Biochemist: How does a nanobody grip a helical surface where hydrophobic side chains lie among charged ones, most of them acidic? Covering the former means taking water away from the latter. The target is a plasmid mobilization protein from Holdemanella, or possibly one domain of it.

Target sequence: MNKDKFIAFRVSNTEYEAIKNKSKELGFKNVSLYARKKMLTDKDEYLYNVDRILNLYSHLAQLEMEFETIKNEAGLSEHEILNYEKEFVNIENQLDEIK

Starting nanobody: EVQLVESGGGVVQPGGSLRLSCAASGFIGGKPSIYWYRQAAGIERELIARIFGPGVTDYVDSVKGRFTISRDNSENTMYLQMNSLRAEDTGLYYCAKRQYSSETGELVEIWGQGTLVTVSS

Structural biologist: We can compare each edit with the baseline, the best design so far. All structures and outcomes here are computed predictions, not measurements. Residues are numbered sequentially along each chain, not by an antibody scheme.

Biochemist: The first step is G105M in the binder's CDR3, where the glycine backbone hydrogen-bonds to target K86. Any binding benefit?

Structural biologist: No predicted benefit and no harm, so the baseline stays. Methionine makes the same backbone bond, and its side chain seems to add nothing.

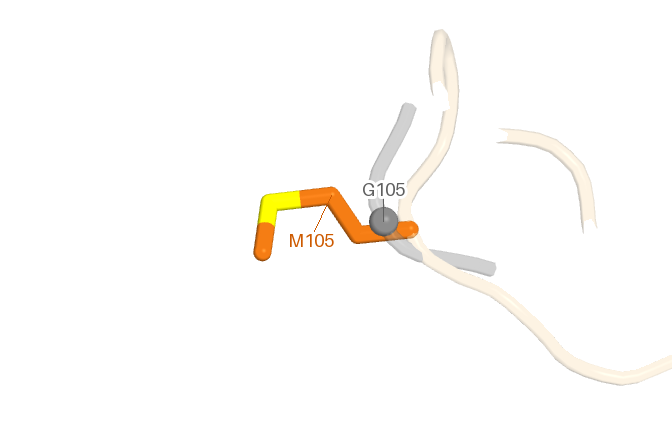
G105M, with the old residue gray and the new one orange; target residues, blue in these close-ups, are too distant to appear here. Here and below, any dashes link polar atoms that lie close in one sampled model; the text goes by what most predictions agree on, which may be fewer bonds.

Biochemist: G30 in CDR1 only grazes target D96, E97, I98 and K99. Would you tag G30M as better, worse or a tie?

Structural biologist: A predicted tie, so glycine stays. Methionine rests against target E97, but a charged partner probably offers a greasy side chain little.

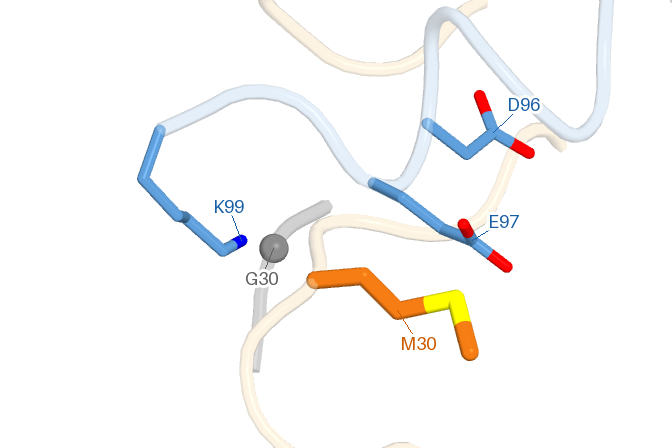
G30M with target D96, E97 and K99, the old binder overlaid on the new pose.

Biochemist: K97 in CDR3 brushes target N93 and D96. K97R: keep or toss?

Structural biologist: Either, since predicted binding is about the same; the baseline retains lysine. Arginine forms a salt bridge with target D96, perhaps gaining only what it costs to strip water from both charges.

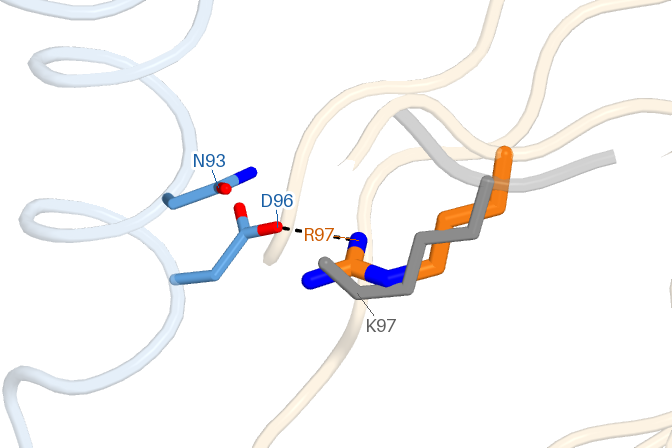
K97R with target N93 and D96.

Biochemist: E109 in CDR3 has no stable contact with the target. How does E109I affect recognition?

Structural biologist: Predicted recognition improves, and E109I enters the baseline. Isoleucine has no stable contact either, so contacts don't explain it. Shedding a negative charge may help against an acidic site.

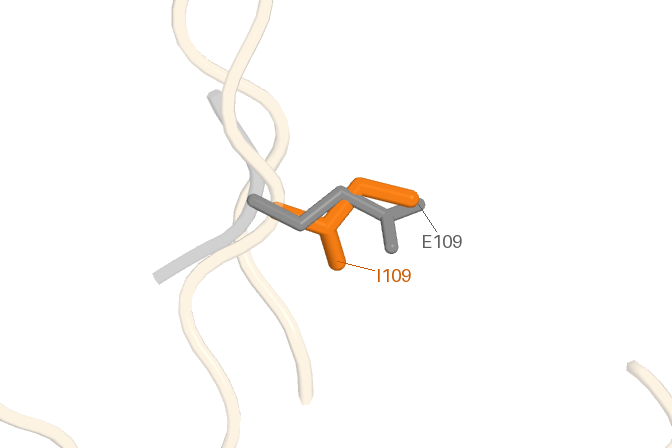
E109I, with no target residue near enough to show.

Biochemist: G29 in CDR1 lightly touches target D96. Does G29F make a better binder?

Structural biologist: No, a worse one in the prediction, so it is dropped. The phenylalanine still only grazes D96. Binder R50 gains a salt bridge to target E64, but binder K31 loses its backbone bond to D96 and binder V56 leaves target L54. The ring may disturb how the loops sit.

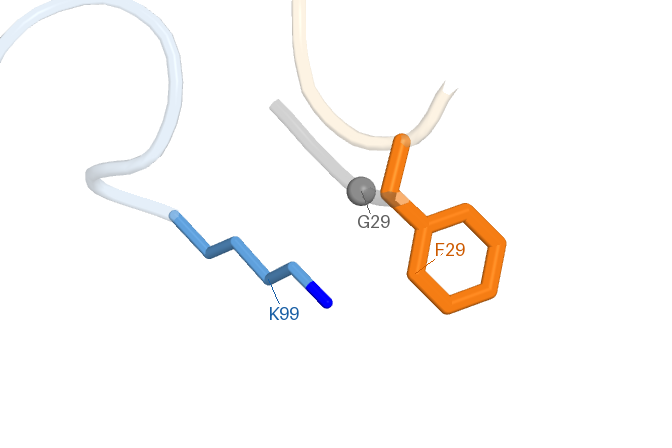
G29F with target K99.

Biochemist: L107 in CDR3 lies against target K86 and V89. Any benefit from L107G?

Structural biologist: None. It's a predicted liability, and leucine stays. Glycine hardly reaches K86 and loses V89. Leucine probably earns its place by covering the valine and the lysine's hydrocarbon stem.

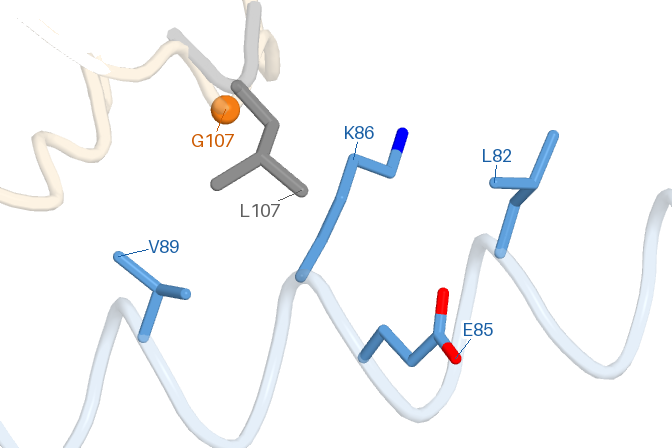
L107G with target L82, E85, K86 and V89.

Biochemist: Back to binder G105 and its backbone bond to target K86. Is G105R better, worse or a tie?

Structural biologist: A computed tie, not carried forward. The bond persists, though binder L107 slips off K86. Glycine, methionine and arginine fare alike, suggesting that this position works through its backbone.

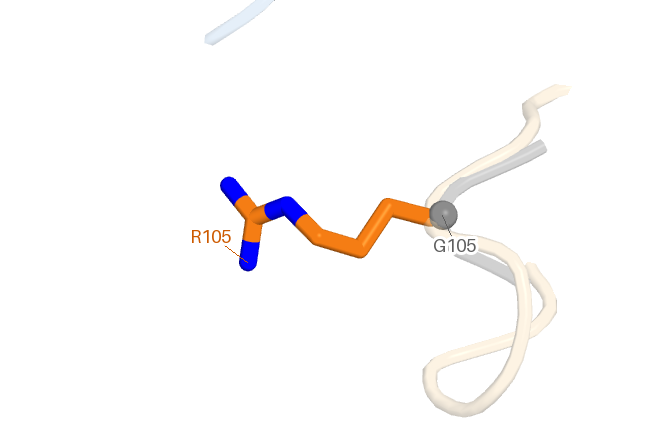
G105R, with no target residue near enough to show.

Biochemist: G53 in CDR2 makes glancing contact with target Y57 and D96. Keep or toss G53V?

Structural biologist: Toss; predicted binding is far worse. The binder can't be placed reliably, so there are no new contacts to read. Valine may not fit, or the turn may need backbone angles that only glycine adopts easily.

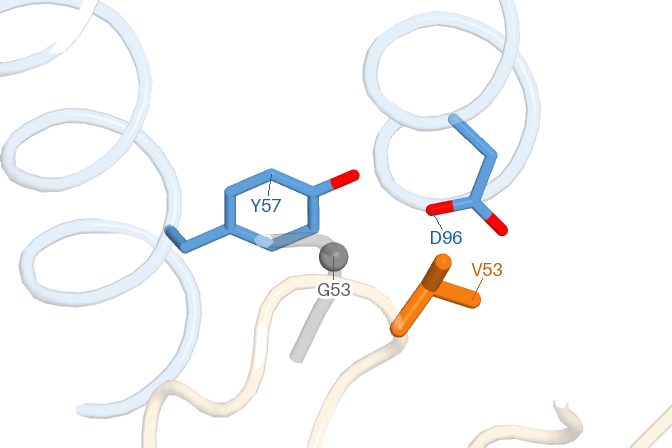
G53V with target Y57 and D96.

Biochemist: In this baseline, binder G30 skims target D96 and I98. What does G30D do to recognition?

Structural biologist: Predicted recognition suffers badly, and glycine stays. No trustworthy bound arrangement emerges. Since methionine is tolerated here, I suspect charge more than size: aspartate would sit near the target's acidic D96 and E97.

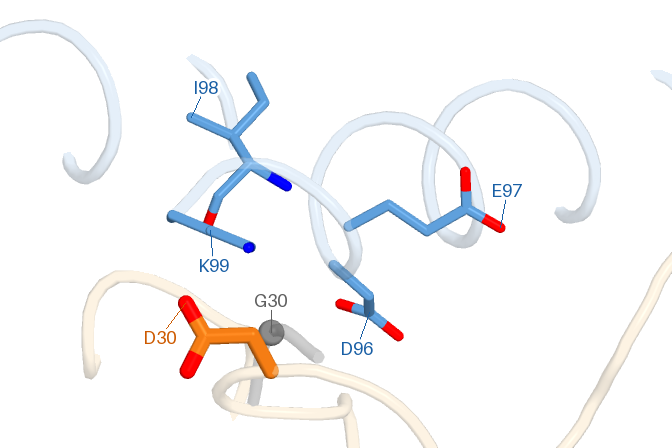
G30D overlaid on the baseline pose, with target D96, E97, I98 and K99.

Biochemist: Y100 in CDR3 lies across target K86, V89 and N90, and its backbone hydrogen-bonds to N93. Does Y100G improve the binder?

Structural biologist: No, it is predicted to bind worse and is set aside. The backbone bond survives but the packing goes, so the side chain seems to contribute. Glycine may also loosen the loop.

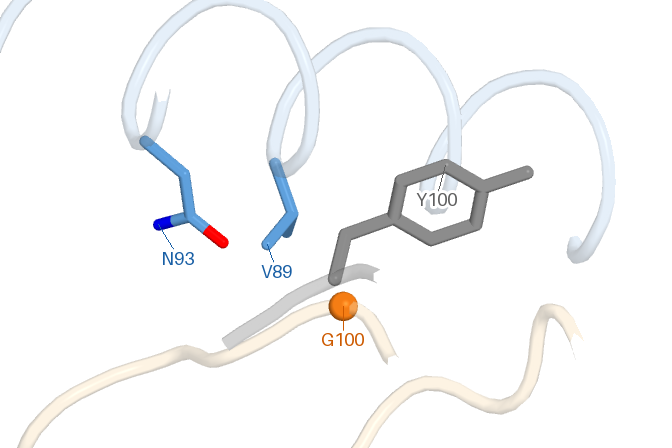
Y100G with target V89 and N93, the old binder overlaid on the new pose.

Biochemist: Its neighbor Q99 only just reaches target V89 and N93. Any benefit from Q99Y?

Structural biologist: None; predicted binding worsens, so glutamine stays. Tyrosine touches the same pair just as faintly. Binder R50 picks up target A61 and E64, while binder K31 loses its backbone bond to target D96. As with G29F, that may reflect a less favorable seating.

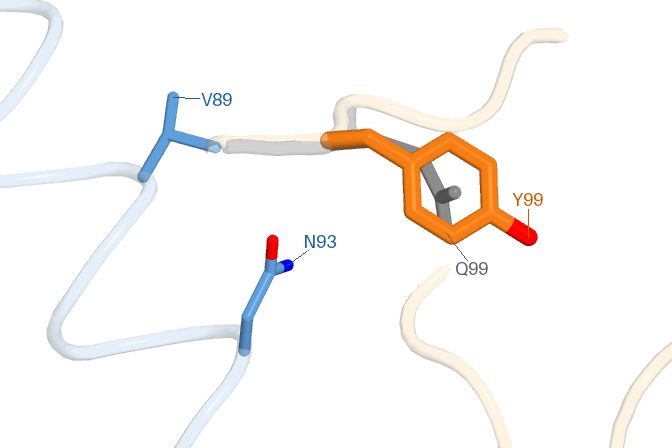
Q99Y with target V89 and N93.

Biochemist: S33 in CDR1 sits against target E92 and hydrogen-bonds to D96 through both backbone and side chain. How would you tag S33Y?

Structural biologist: Far worse by prediction, so serine stays. The variant has no dependable placement on the target. A large ring probably can't fit where the small hydroxyl does.

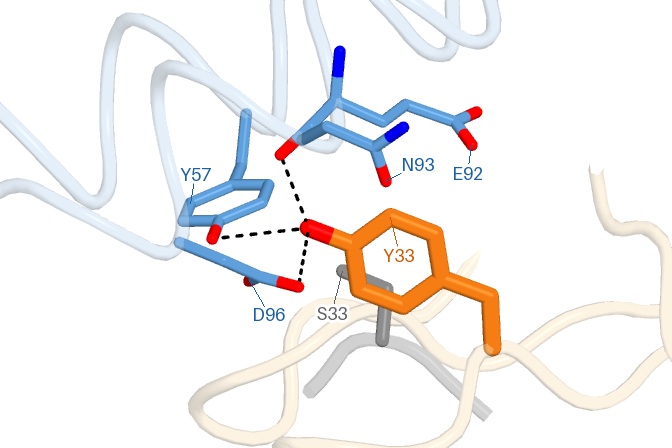
S33Y with target Y57, E92, N93 and D96.

Biochemist: Y35 in CDR1 leans on target E92 and hydrogen-bonds to it. Y35R: keep or toss?

Structural biologist: Either; modelled binding is essentially unaffected, and the baseline keeps tyrosine. Arginine trades E92 for a salt bridge with target E64, which binder R50 also engages, while binder L107 comes off target K86. The gains and losses may cancel.

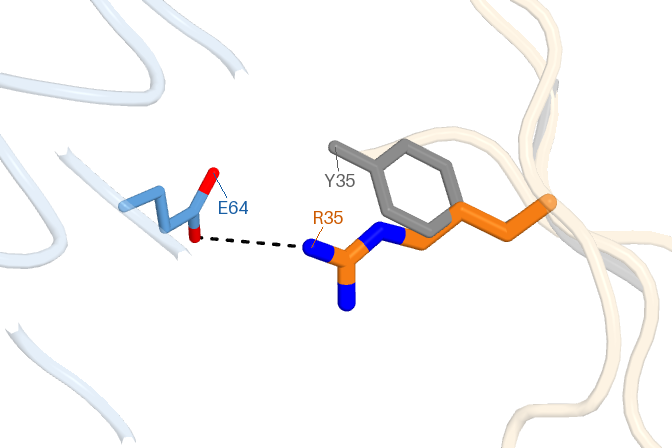
Y35R with target E64, the old binder overlaid on the new pose.

Biochemist: R98 in CDR3 forms salt bridges with target E64 and E92, rests on V89 and bonds to N93 through its backbone. Can you help me understand what R98K does to recognition?

Structural biologist: Predicted recognition improves, and R98K joins E109I in the baseline. The binder shifts, and lysine lies against target E85 in a salt bridge. Binder Y35 now touches and hydrogen-bonds to target E64, and binder S33 swaps packing against target E92 for a hydrogen bond. Both S33 and binder K31 lose their backbone bonds to target D96. The gain probably belongs to the whole rearrangement: even an edit that conserves charge can change many partners.

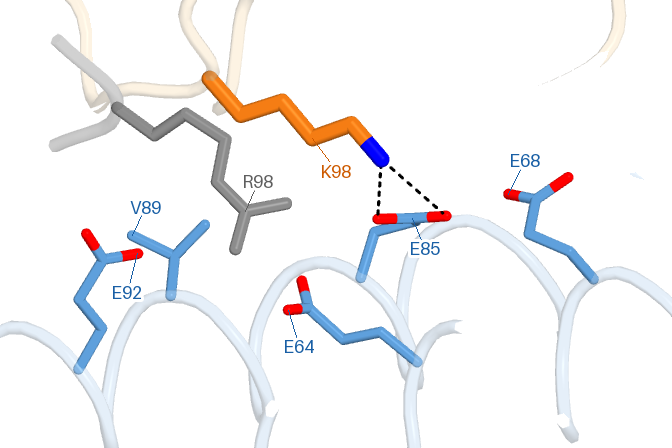
R98K with target E64, E68, E85, V89 and E92.

Biochemist: D58 in CDR2 presses against target A61 and M65. Does D58G make a better binder?

Structural biologist: Yes, in the prediction it does, and this becomes the baseline. Glycine scarcely touches either residue, but binder V60 now settles on M65, while binder R50 loses its packing against target E64. Removing a carboxylate from a nonpolar patch flanked by glutamates plausibly relieves both a burial cost and repulsion.

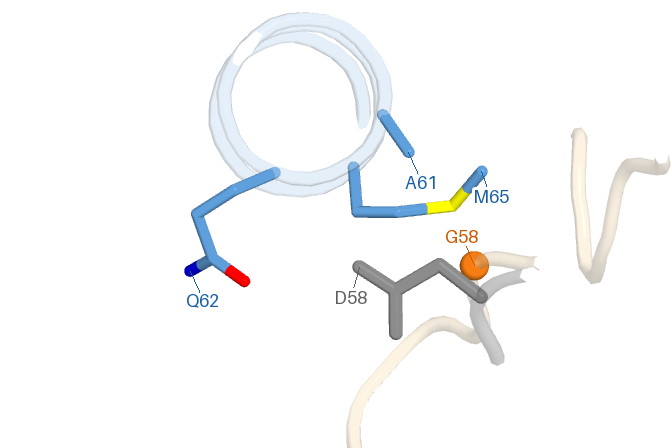
D58G with target A61, Q62 and M65.

Biochemist: Binder Y100 now rests on target V89 and N90 and hydrogen-bonds to N90. Any benefit from Y100D at this step?

Structural biologist: Neither benefit nor harm is predicted, so tyrosine stays. Aspartate forms a salt bridge with target K86, and the backbone of binder G105 bonds to that lysine too, while binder L107 leaves target L82. Unlike glycine, aspartate seems to repay the lost packing, although the two edits start from different baselines.

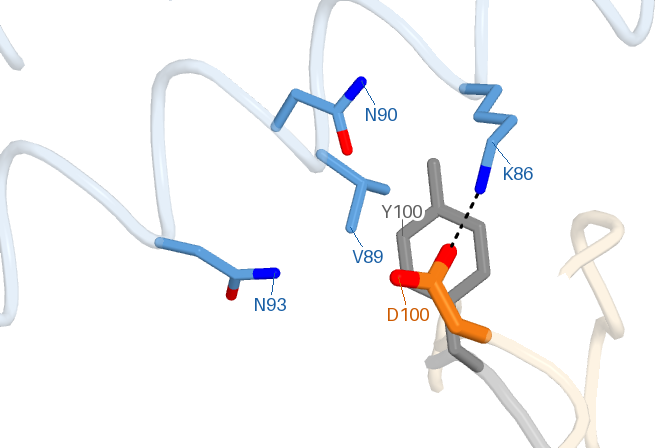
Y100D with target K86, V89, N90 and N93.

Biochemist: Which design comes out best overall?

Structural biologist: The one carrying E109I, R98K and D58G. It is predicted to bind far better than the start, with a confidently modelled interface.

Its sequence: EVQLVESGGGVVQPGGSLRLSCAASGFIGGKPSIYWYRQAAGIERELIARIFGPGVTGYVDSVKGRFTISRDNSENTMYLQMNSLRAEDTGLYYCAKKQYSSETGELVIIWGQGTLVTVSS

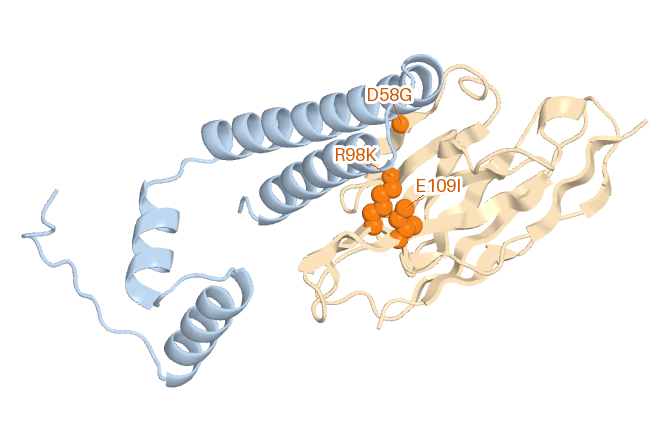
The whole final complex, with the target pale blue, the binder pale orange and side chains that differ from the start as orange spheres.

Biochemist: So what does this target want from a binder?

Structural biologist: The predictions favor hydrophobic cover for its helices, with polar partners for its charges. In CDR2, aromatic F52 and nonpolar P54 and V56 together cover target L54, Y57, L60 and A61, while framework L47 and V60 meet target M65. In CDR3, L107 supplies hydrophobic bulk over target L82, K86 and V89. Binder position 100 seems to need a side chain that engages the target, either tyrosine on V89 and N90 or aspartate paired with K86.

For the target's glutamates, the favored design offers cations and hydroxyls: binder K98 to E85, R50 to E64 and E92, Y35 to E64, and a small S33 to E92. Binder E106 pairs with target K86. Several of these roles, including those of F52, R50 and E106, rest on the modelled structure alone, since no edit probes them.

The predictions disfavor added bulk at binder G29, S33 and G53, glycine in place of Y100 or L107, and acidic side chains at 30, 58 and 109. They also suggest judging a new salt bridge by what it displaces, because several appear here with no predicted gain in binding.